The target is a DinI family protein: MRVEIMIDKEQKISQATLEALETELYRNLTPLYPKTAIRIRKGSANGIELTGLKLDEDKQRVMEIMQQVWEDDSWLH

The starting antibody Fv, with heavy (HC) and light (LC) chains each numbered sequentially: VH: QVQLVQSGAEVKKPGASVKVSCKAFGYTFTNYYIHWVRQAPGQGLEWVGWINPESGGTKYAQKFQGRVTMTRDTSISTAYMELSRLRSDDTAVYYCARGSRLFPSIGLQVWGQGTMVTVSS VL: DIQMTQSPSSVSASVGDRVTIACRASQDIGNQVNWYQQRPGKAPQLLIYAASILQSGVPSRFSGSGSGTDFTLTINSLQPEDFATYYCQQSLFSTPTFGGGTKLEIK

Predicted starting complex, target first:
């Protein structure tokens, strides 16, 4: 599975925060999807793309996990 | 429980200013953006702007640029929206809403109860 | 400046019906659309994000589809509590814009 995330640079998110997000996403996704690859970039627009998942139920599950990660502030400072 | 609680209804005359407050509960205030969205009676939703409570950085819809100021007080977990030079078409319910600091693409998950602002002569 | 156009502006339907609401973006926004439900006198509530992903706690009778410029919200087996106004919202840029809304009236 591959996760590609583009964050609009106008959000002014620090690189350290993006690295922390990447680490937390790996921690939460690899127990279910061991060959997960994650790429987070700043750009001119927002985007989330999942590839390498064939079932809609798997796509929904992965998005729910990612939502829990970025709504959980325990890994943020 | 995560919630946003807004200040009470306001009645203003044209040319005045209004300042609406939005107090956050149940989460770390500085970790999430606060958006302001308004809705005129019988009309749709209109985005006004957002504030990053950590930095105080803001972005406003072009329509409101020069009339709106968004601020926050991190010591009391409260965001503010001030709209100046009010006119009758500013009459609306003003909502604050919490968005992800990382992804506006996952939408606005937590909304305040709304603050009615009425501008009449 | 991304414009979001919803159609129809209102629809009347019966309990048990299937209802489809459309949203069109003025440019390609990929899957960057969210859907909200607003019941009378209440704040909006997020239903769907990323075009097709249900927010936690949203009944499975709701679904979203589309990509690019054309998006739909579908309600299967309409329930009385689904009487509300529905809004799409683009999330491609940090300056979100909302559609004009679709009012769902239950006969």
């Amino acid at each position: 599975m591959r996760v590609e995330i583009m964050i609009d640079k106008e959000q002014k998110i620090s690189q350290a925060t993006l690295e922390a997000l990447e680490t937390e996403l790996y921690r939460n996704l690899t127990p279910l999807y061991p060959k997960t690859a994650i790429r987070i970039r700043k750009g001119s627009a927002n985007g989330i793309e999942l590839t390498g998942l064939k079932l809609d139920e798997d796509k929904q599950r992965v998005m729910e996990i990612m939502q829990q990660v970025w709504e959980d502030d325990s890994w943020l400072h | 429980q995560v919630q946003l609680v807004q200040s009470g209804a306001e009645v203003k005359k044209p040319g005045a200013s209004v300042k609406v407050s939005c107090k956050a509960f149940g989460y770390t205030f500085t970790n999430y953006y606060i958006h302001w969205v308004r809705q005129a009676p019988g009309q749709g939703l209109e985005w006004v702007g957002w504030i990053n409570p950590e930095s105080g950085g803001t972005k406003y819809a072009q329509k409101f640029q020069g009339r709106v100021t968004m601020t926050r007080d991190t010591s009391i977990s409260t965001a503010y929206m001030e709209l100046s030079r009010l006119r009758s078409d500013d009459t609306a319910v003003y909502y604050c809403a919490r968005g992800s600091r990382l992804f506006p693409s996952i939408g606005l998950q937590v909304w305040g109860q709304g603050t009615m602002v009425t501008v009449s002569s | 400046d991304i414009q979001m156009t919803q159609s129809p502006s209102s629809v009347s339907a019966s309990v048990g019906d299937r209802v489809t609401i459309a949203c069109r973006a003025s440019q390609d926004i990929g899957n960057q659309v969210n859907w909200y439900q607003q019941r009378p006198g209440k704040a909006p509530q997020l239903l769907i994000y990323a075009a097709s992903i249900l927010q936690s706690g949203v009944p499975s009778r709701f679904s979203g589809s589309g990509s690019g410029t054309d998006f739909t919200l579908t309600i299967n087996s309409l329930q009385p509590e689904d009487f509300a106004t529905y809004y799409c919202q683009q999330s491609l840029f940090s300056t979100p814009t909302f559609g004009g809304g679709t009012k769902l009236e239950i006969k």

All structures and binding effects here are computed, not measured.

## Mutant 1: HC Asn31Arg and Ser105Phe

Together, HC Asn31Arg and Ser105Phe outperform the starting design in silico. Asn31 only rests against target Asp73 and Leu76, whereas the longer, positive arginine adds a salt bridge to Asp73 and hydrogen bonds to both backbones. HC Phe105 packs against target Ile48, which serine hardly reached. Either change could be responsible, and both enter the baseline.

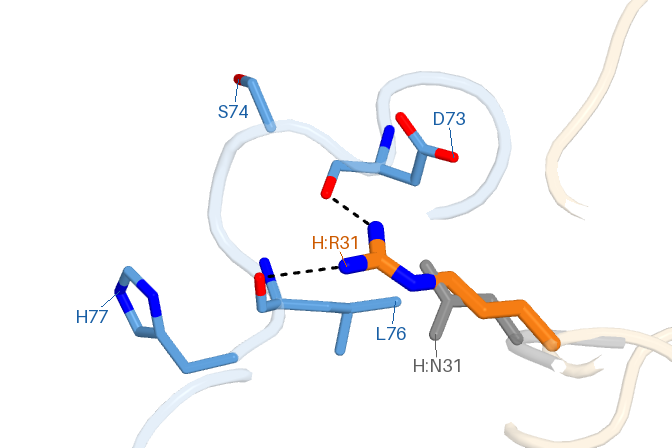
HC Asn31Arg beside target Asp73 and Leu76, with the old side chain gray, the new one orange and target residues blue. In every panel, a dashed line is a polar contact in that particular model; some don't hold up in repeat predictions, and the text doesn't count them.

## Mutant 2: HC Tyr33Ile and LC Phe93Val

HC Tyr33Ile with LC Phe93Val comes out behind the baseline in the prediction. Isoleucine has no hydroxyl to keep tyrosine's hydrogen bond to the target's Gln11 backbone, and valine loses phenylalanine's contact with target Ala45. The smaller side chains seem to lack the reach.

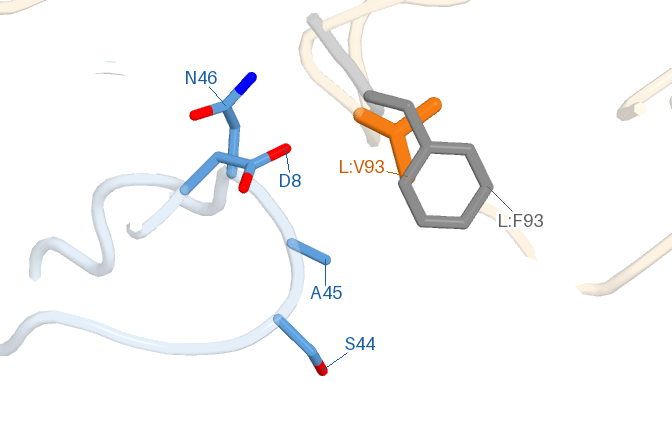
LC Phe93Val near target Asp8, Ser44, Ala45 and Asn46.

## Mutant 3: HC Gln109Val and LC Ile53Asn

Combining HC Gln109Val and LC Ile53Asn underperforms in silico. Valine gives up glutamine's contact with target Trp70. LC Ile53 lies across target Lys59, Gln60 and Met63, but asparagine keeps only Met63, perhaps because a small polar group covers this helix poorly.

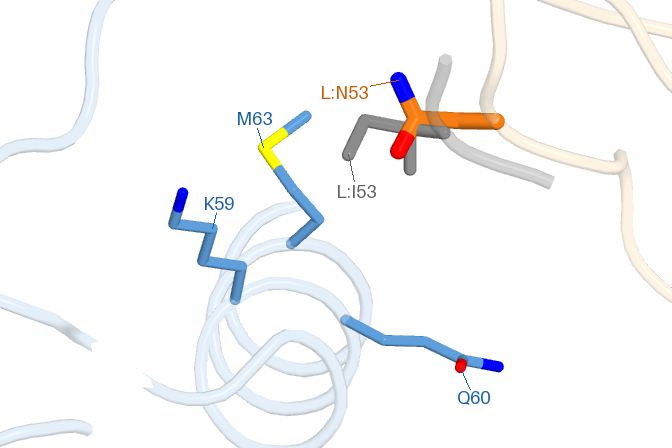
LC Ile53Asn with target Lys59, Gln60 and Met63.

## Mutant 4: HC Ser100Leu and LC Ile53Phe

The prediction puts HC Ser100Leu plus LC Ile53Phe behind the baseline. Leucine gains packing against target Trp70, while phenylalanine touches target Gln60 and Met63 but misses Lys59. These contacts don't clearly explain the setback, and neither change can be blamed individually.

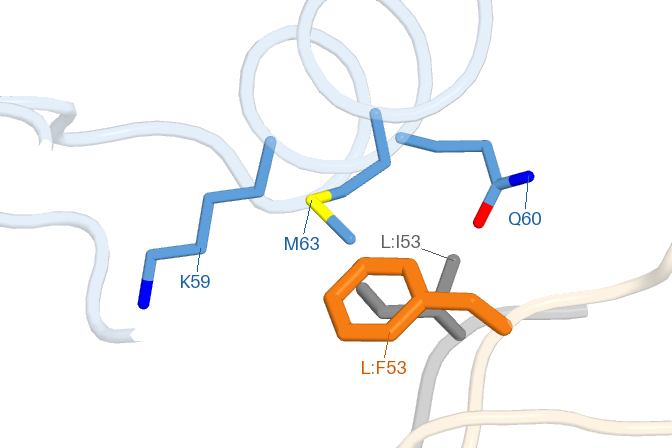
LC Ile53Phe beside target Lys59, Gln60 and Met63.

## Mutant 5: HC Arg101Asn

On its own, HC Arg101Asn underperforms in silico. Arginine leans on target Ile13, while asparagine instead hydrogen-bonds to the backbone of target Val69 and Trp70. Neighboring HC Leu102 loses target Trp75, so the new bonds may not repay the disturbed packing.

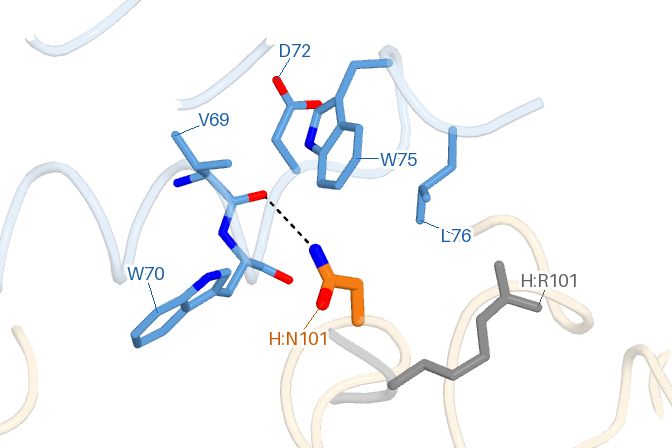
HC Arg101Asn near target Val69, Trp70 and Leu76, with the old binder overlaid on the new pose.

## Mutant 6: LC Leu92Tyr

LC Leu92Tyr comes out ahead in the prediction and joins the baseline. Like leucine, tyrosine sits against target Ala45 and shares a backbone hydrogen bond with target Asn46. These unchanged contacts don't explain the gain, though HC Phe105 now also reaches target Ile5.

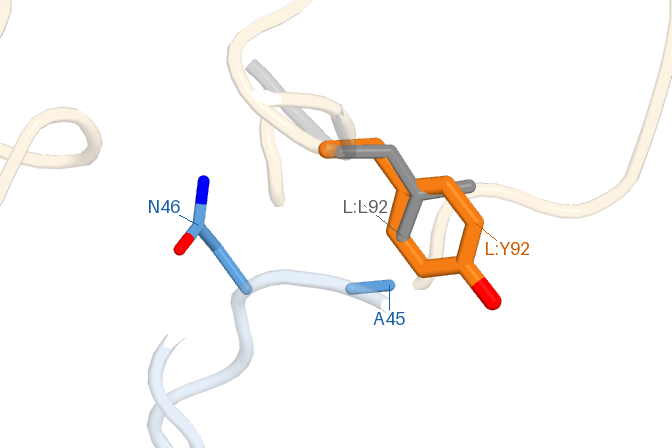
LC Leu92Tyr next to target Ala45 and Asn46.

## Mutant 7: HC Arg31Tyr and LC Ser52Pro

With HC Arg31Tyr and LC Ser52Pro, the design falls far behind in the prediction. Tyrosine still touches target Asp73 and Leu76, but lacks arginine's charge and its hydrogen bond to the Asp73 backbone. LC Ser52 only grazes target Gln60, so any harm from proline may come through constraining the loop.

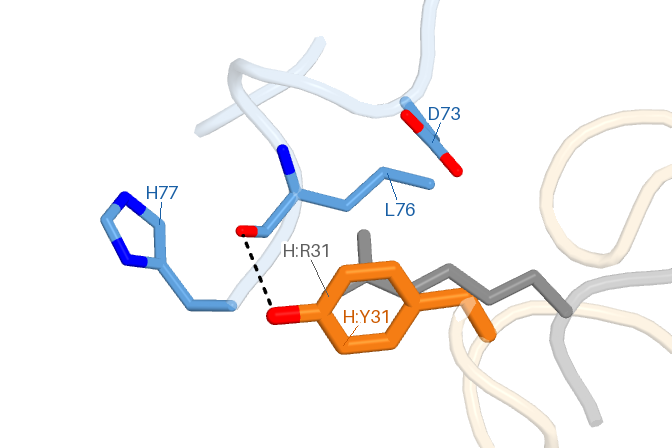
HC Arg31Tyr with target Asp73, Leu76 and His77.

## Mutant 8: HC Leu102Phe

HC Leu102Phe underperforms the baseline in silico. Leucine nestles among target Ile13, Thr17 and Trp75. The ring loses Ile13 while adding target Leu21, Trp70 and Leu76. Touching more residues need not mean fitting better, and leucine's branched shape may suit this spot.

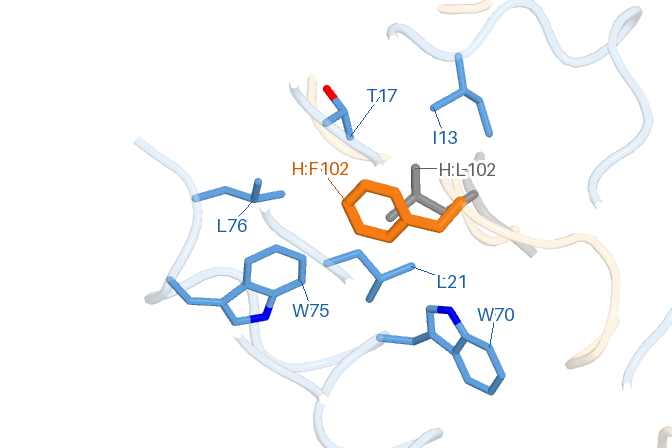
HC Leu102Phe among target Ile13, Thr17, Leu21, Trp70, Trp75 and Leu76.

## Mutant 9: HC Phe103Pro

The single change HC Phe103Pro comes out behind in the prediction. Phenylalanine spans target Ile5, Leu21 and Trp70, a hydrophobic cluster where strand and helix residues meet. Compact proline reaches only Trp70, probably leaving that space underfilled.

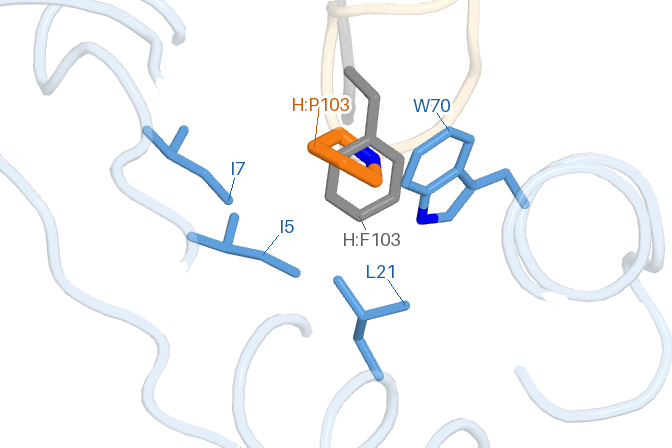
HC Phe103Pro facing target Ile5, Ile7, Leu21 and Trp70.

## Mutant 10: LC Phe93Met and Ser94Gln

In silico, LC Phe93Met with Ser94Gln underperforms. Methionine only brushes target Ala45, where the ring had packed. Glutamine lies against target Asp8 and Glu10, but its backbone no longer hydrogen-bonds to Asp8. Either loss could matter.

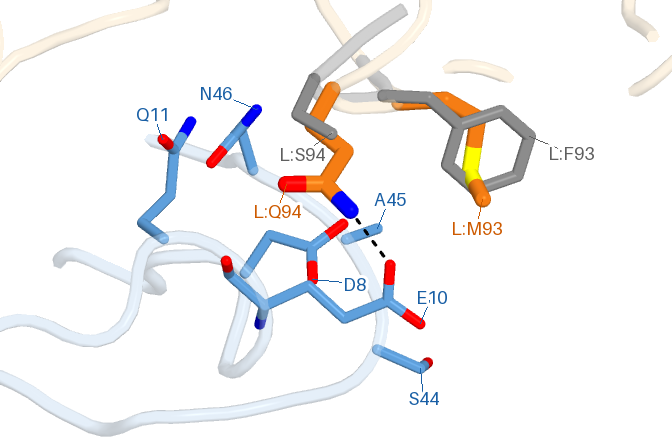
LC Phe93Met and Ser94Gln near target Asp8, Glu10 and Ala45.

## Mutant 11: HC Phe103Val and LC Phe93Ser

Pairing HC Phe103Val with LC Phe93Ser leaves the design behind in the prediction. Valine keeps target Trp70 but loses Ile5 and Leu21, and serine gives up target Ala45. Valine is hydrophobic too, so size probably matters at HC 103, although this pair doesn't isolate it.

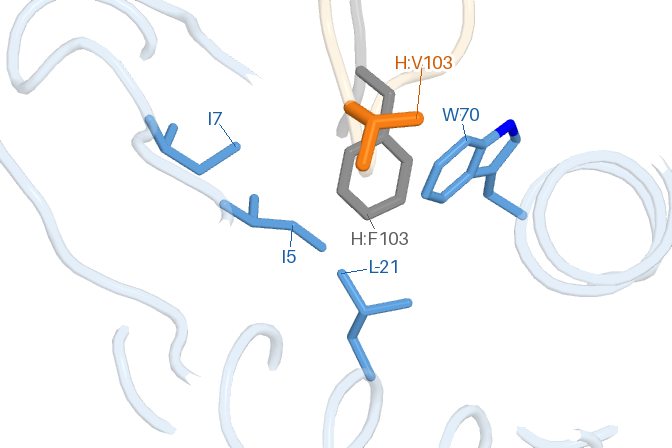
HC Phe103Val with target Ile5, Ile7, Leu21 and Trp70.

## Mutant 12: LC Gln32Met and Ile53Phe

LC Gln32Met and Ile53Phe together outperform the baseline in silico, and both are kept. Methionine meets target Asn46 and Gly47 as glutamine did, with a less polar side chain. Phenylalanine covers target Lys59 as well as Gln60 and Met63. Ile53Phe was also part of mutant 4, so the accompanying changes evidently matter.

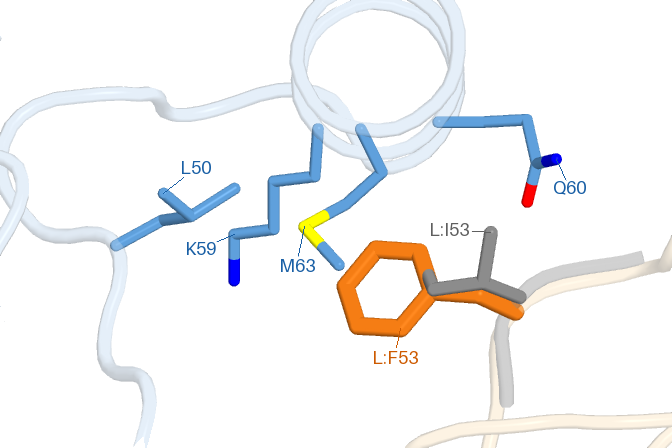
LC Ile53Phe alongside target Leu50, Lys59, Gln60 and Met63.

## Mutant 13: HC Arg31Trp and LC Gln55Thr

HC Arg31Trp plus LC Gln55Thr comes out behind the new baseline in the prediction. Tryptophan preserves packing with target Asp73 and Leu76 but cannot form the salt bridge. Shorter threonine loses glutamine's hydrogen bond to target Gln67. Added bulk apparently doesn't compensate for these polar links.

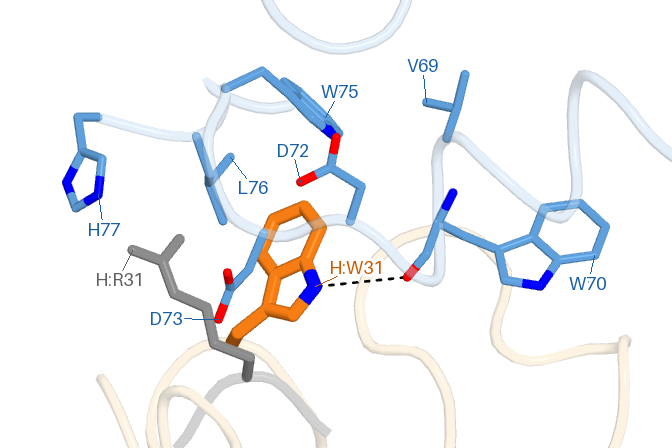
HC Arg31Trp near target Asp73, Trp75 and Leu76.

## Mutant 14: HC Pro104Leu and Ile106Leu

HC Pro104Leu with Ile106Leu finishes about level in the prediction, so the baseline stays. Leu104 keeps target Gln11 but loses Asn46, and Leu106 meets target Trp70 just as isoleucine did. Gains and losses elsewhere may cancel out.

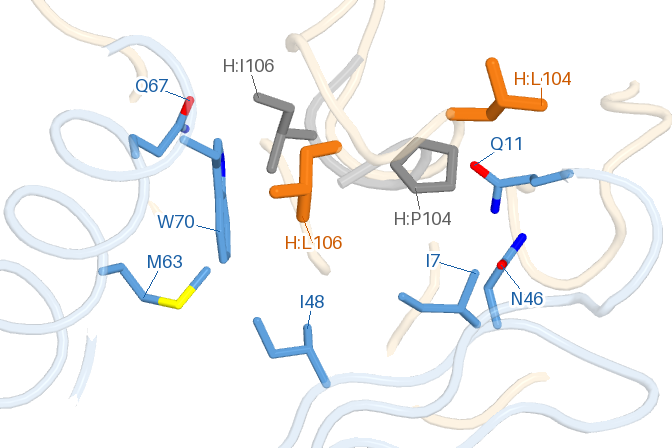
HC Pro104Leu and Ile106Leu with target Gln11, Asn46 and Trp70.

## Mutant 15: HC Arg101Ser and Phe103Pro

The mutant carrying HC Arg101Ser and Phe103Pro underperforms in silico. Neither arginine nor serine makes much contact here. Proline again loses target Ile5 and Leu21, making it the likelier cause given mutant 9.

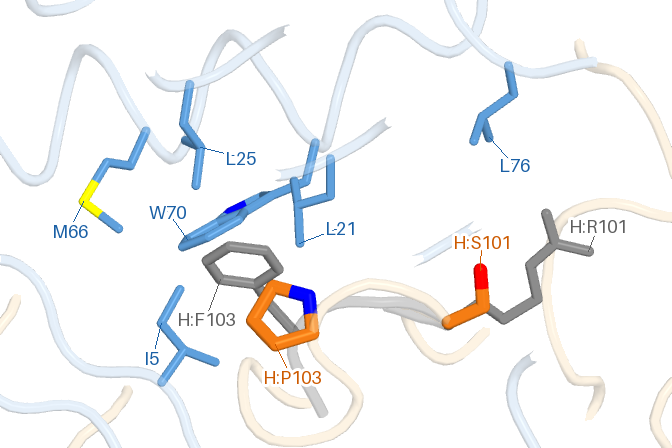
HC Phe103Pro and Arg101Ser near target Ile5, Leu21, Trp70 and Leu76.

## Mutant 16: LC Phe53Leu

LC Phe53Leu alone comes out far behind in the prediction. Leucine holds target Met63 but loses Lys59 and Gln60. Nearby, LC Tyr49 loses its Met63 contact and LC Gln55 its hydrogen bond to target Gln67. The broad ring may help seat this whole stretch against the helix.

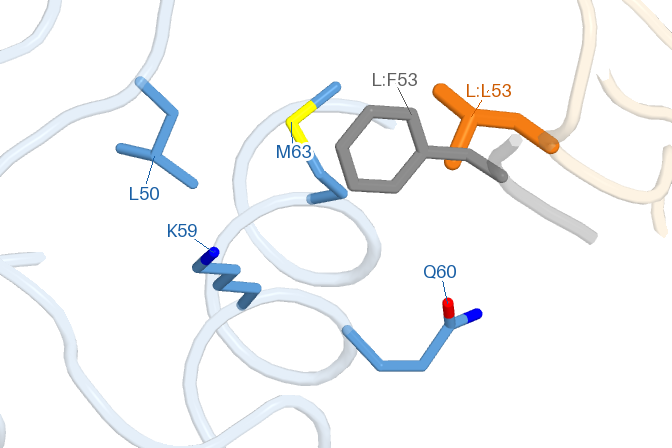
LC Phe53Leu beside target Leu50, Lys59, Gln60 and Met63.

## Mutant 17: HC Gly57Asp

HC Gly57Asp roughly ties the baseline in silico and is not kept. Glycine has no stable target contact, while aspartate touches target Lys12. Despite their opposite charges, no salt bridge appears.

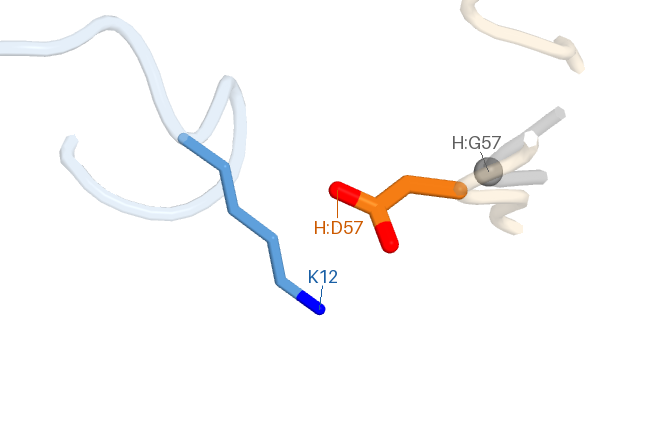
HC Gly57Asp next to target Lys12.

## Mutant 18: HC Arg31Asn and LC Phe53Ile

Restoring two starting residues, HC Arg31Asn and LC Phe53Ile, underperforms in silico. Asparagine loses the salt bridge to target Asp73 and the packing with Leu76. Isoleucine keeps only target Met63, and LC Tyr49 and Gln55 lose the same contacts as in mutant 16.

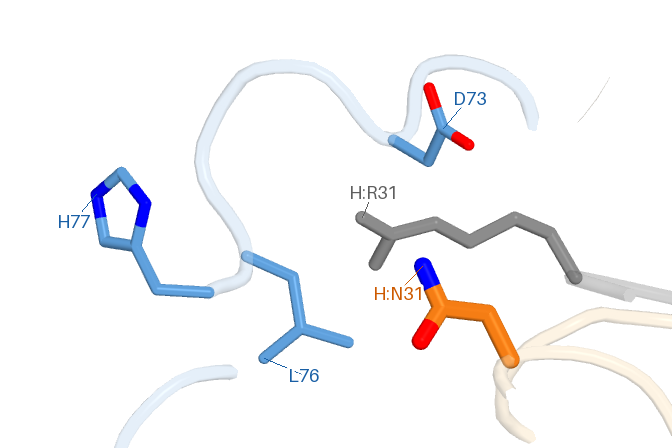
HC Arg31Asn with target Asp73, Leu76 and His77.

## What the target wants

The best design is mutant 12, carrying HC Asn31Arg and Ser105Phe with LC Gln32Met, Ile53Phe and Leu92Tyr. It comes out far ahead of the start in the prediction, with moderate confidence in its modelled interface.

Its sequence: VH: QVQLVQSGAEVKKPGASVKVSCKAFGYTFTRYYIHWVRQAPGQGLEWVGWINPESGGTKYAQKFQGRVTMTRDTSISTAYMELSRLRSDDTAVYYCARGSRLFPFIGLQVWGQGTMVTVSS VL: DIQMTQSPSSVSASVGDRVTIACRASQDIGNMVNWYQQRPGKAPQLLIYAASFLQSGVPSRFSGSGSGTDFTLTINSLQPEDFATYYCQQSYFSTPTFGGGTKLEIK

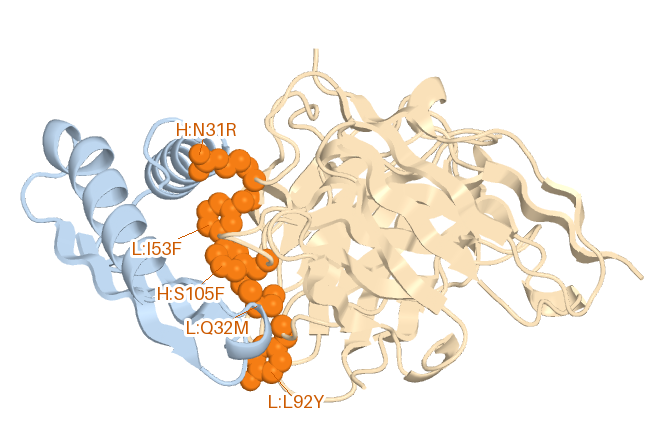
The final complex, with the target pale blue, the binder pale orange and side chains changed from the start as orange spheres.

The predictions favor a hydrophobic third heavy-chain loop with well-matched shapes: leucine at HC 102 against target Ile13 and Trp75, and phenylalanine at HC 103 across target Ile5, Leu21 and Trp70. They also favor phenylalanine at LC 53, covering target Lys59, Gln60 and Met63, and tyrosine at LC 92 beside target Ala45. Single changes support each of these four.

Arginine at HC 31, facing the target's acidic Asp73, also looks favored, though it is only ever changed with a partner. HC Phe105 and LC Met32 likewise arrive in pairs, and every mutant that replaces LC Phe93 falls behind but carries a second change.

The predictions discourage shrinking the rings at HC 103 and LC 53, swapping HC Leu102 for phenylalanine, or putting asparagine at HC 101. More tentatively, they favor keeping the hydrogen bonds from HC Tyr33, LC Gln55 and LC Ser94 to target Gln11, Gln67 and Asp8, respectively.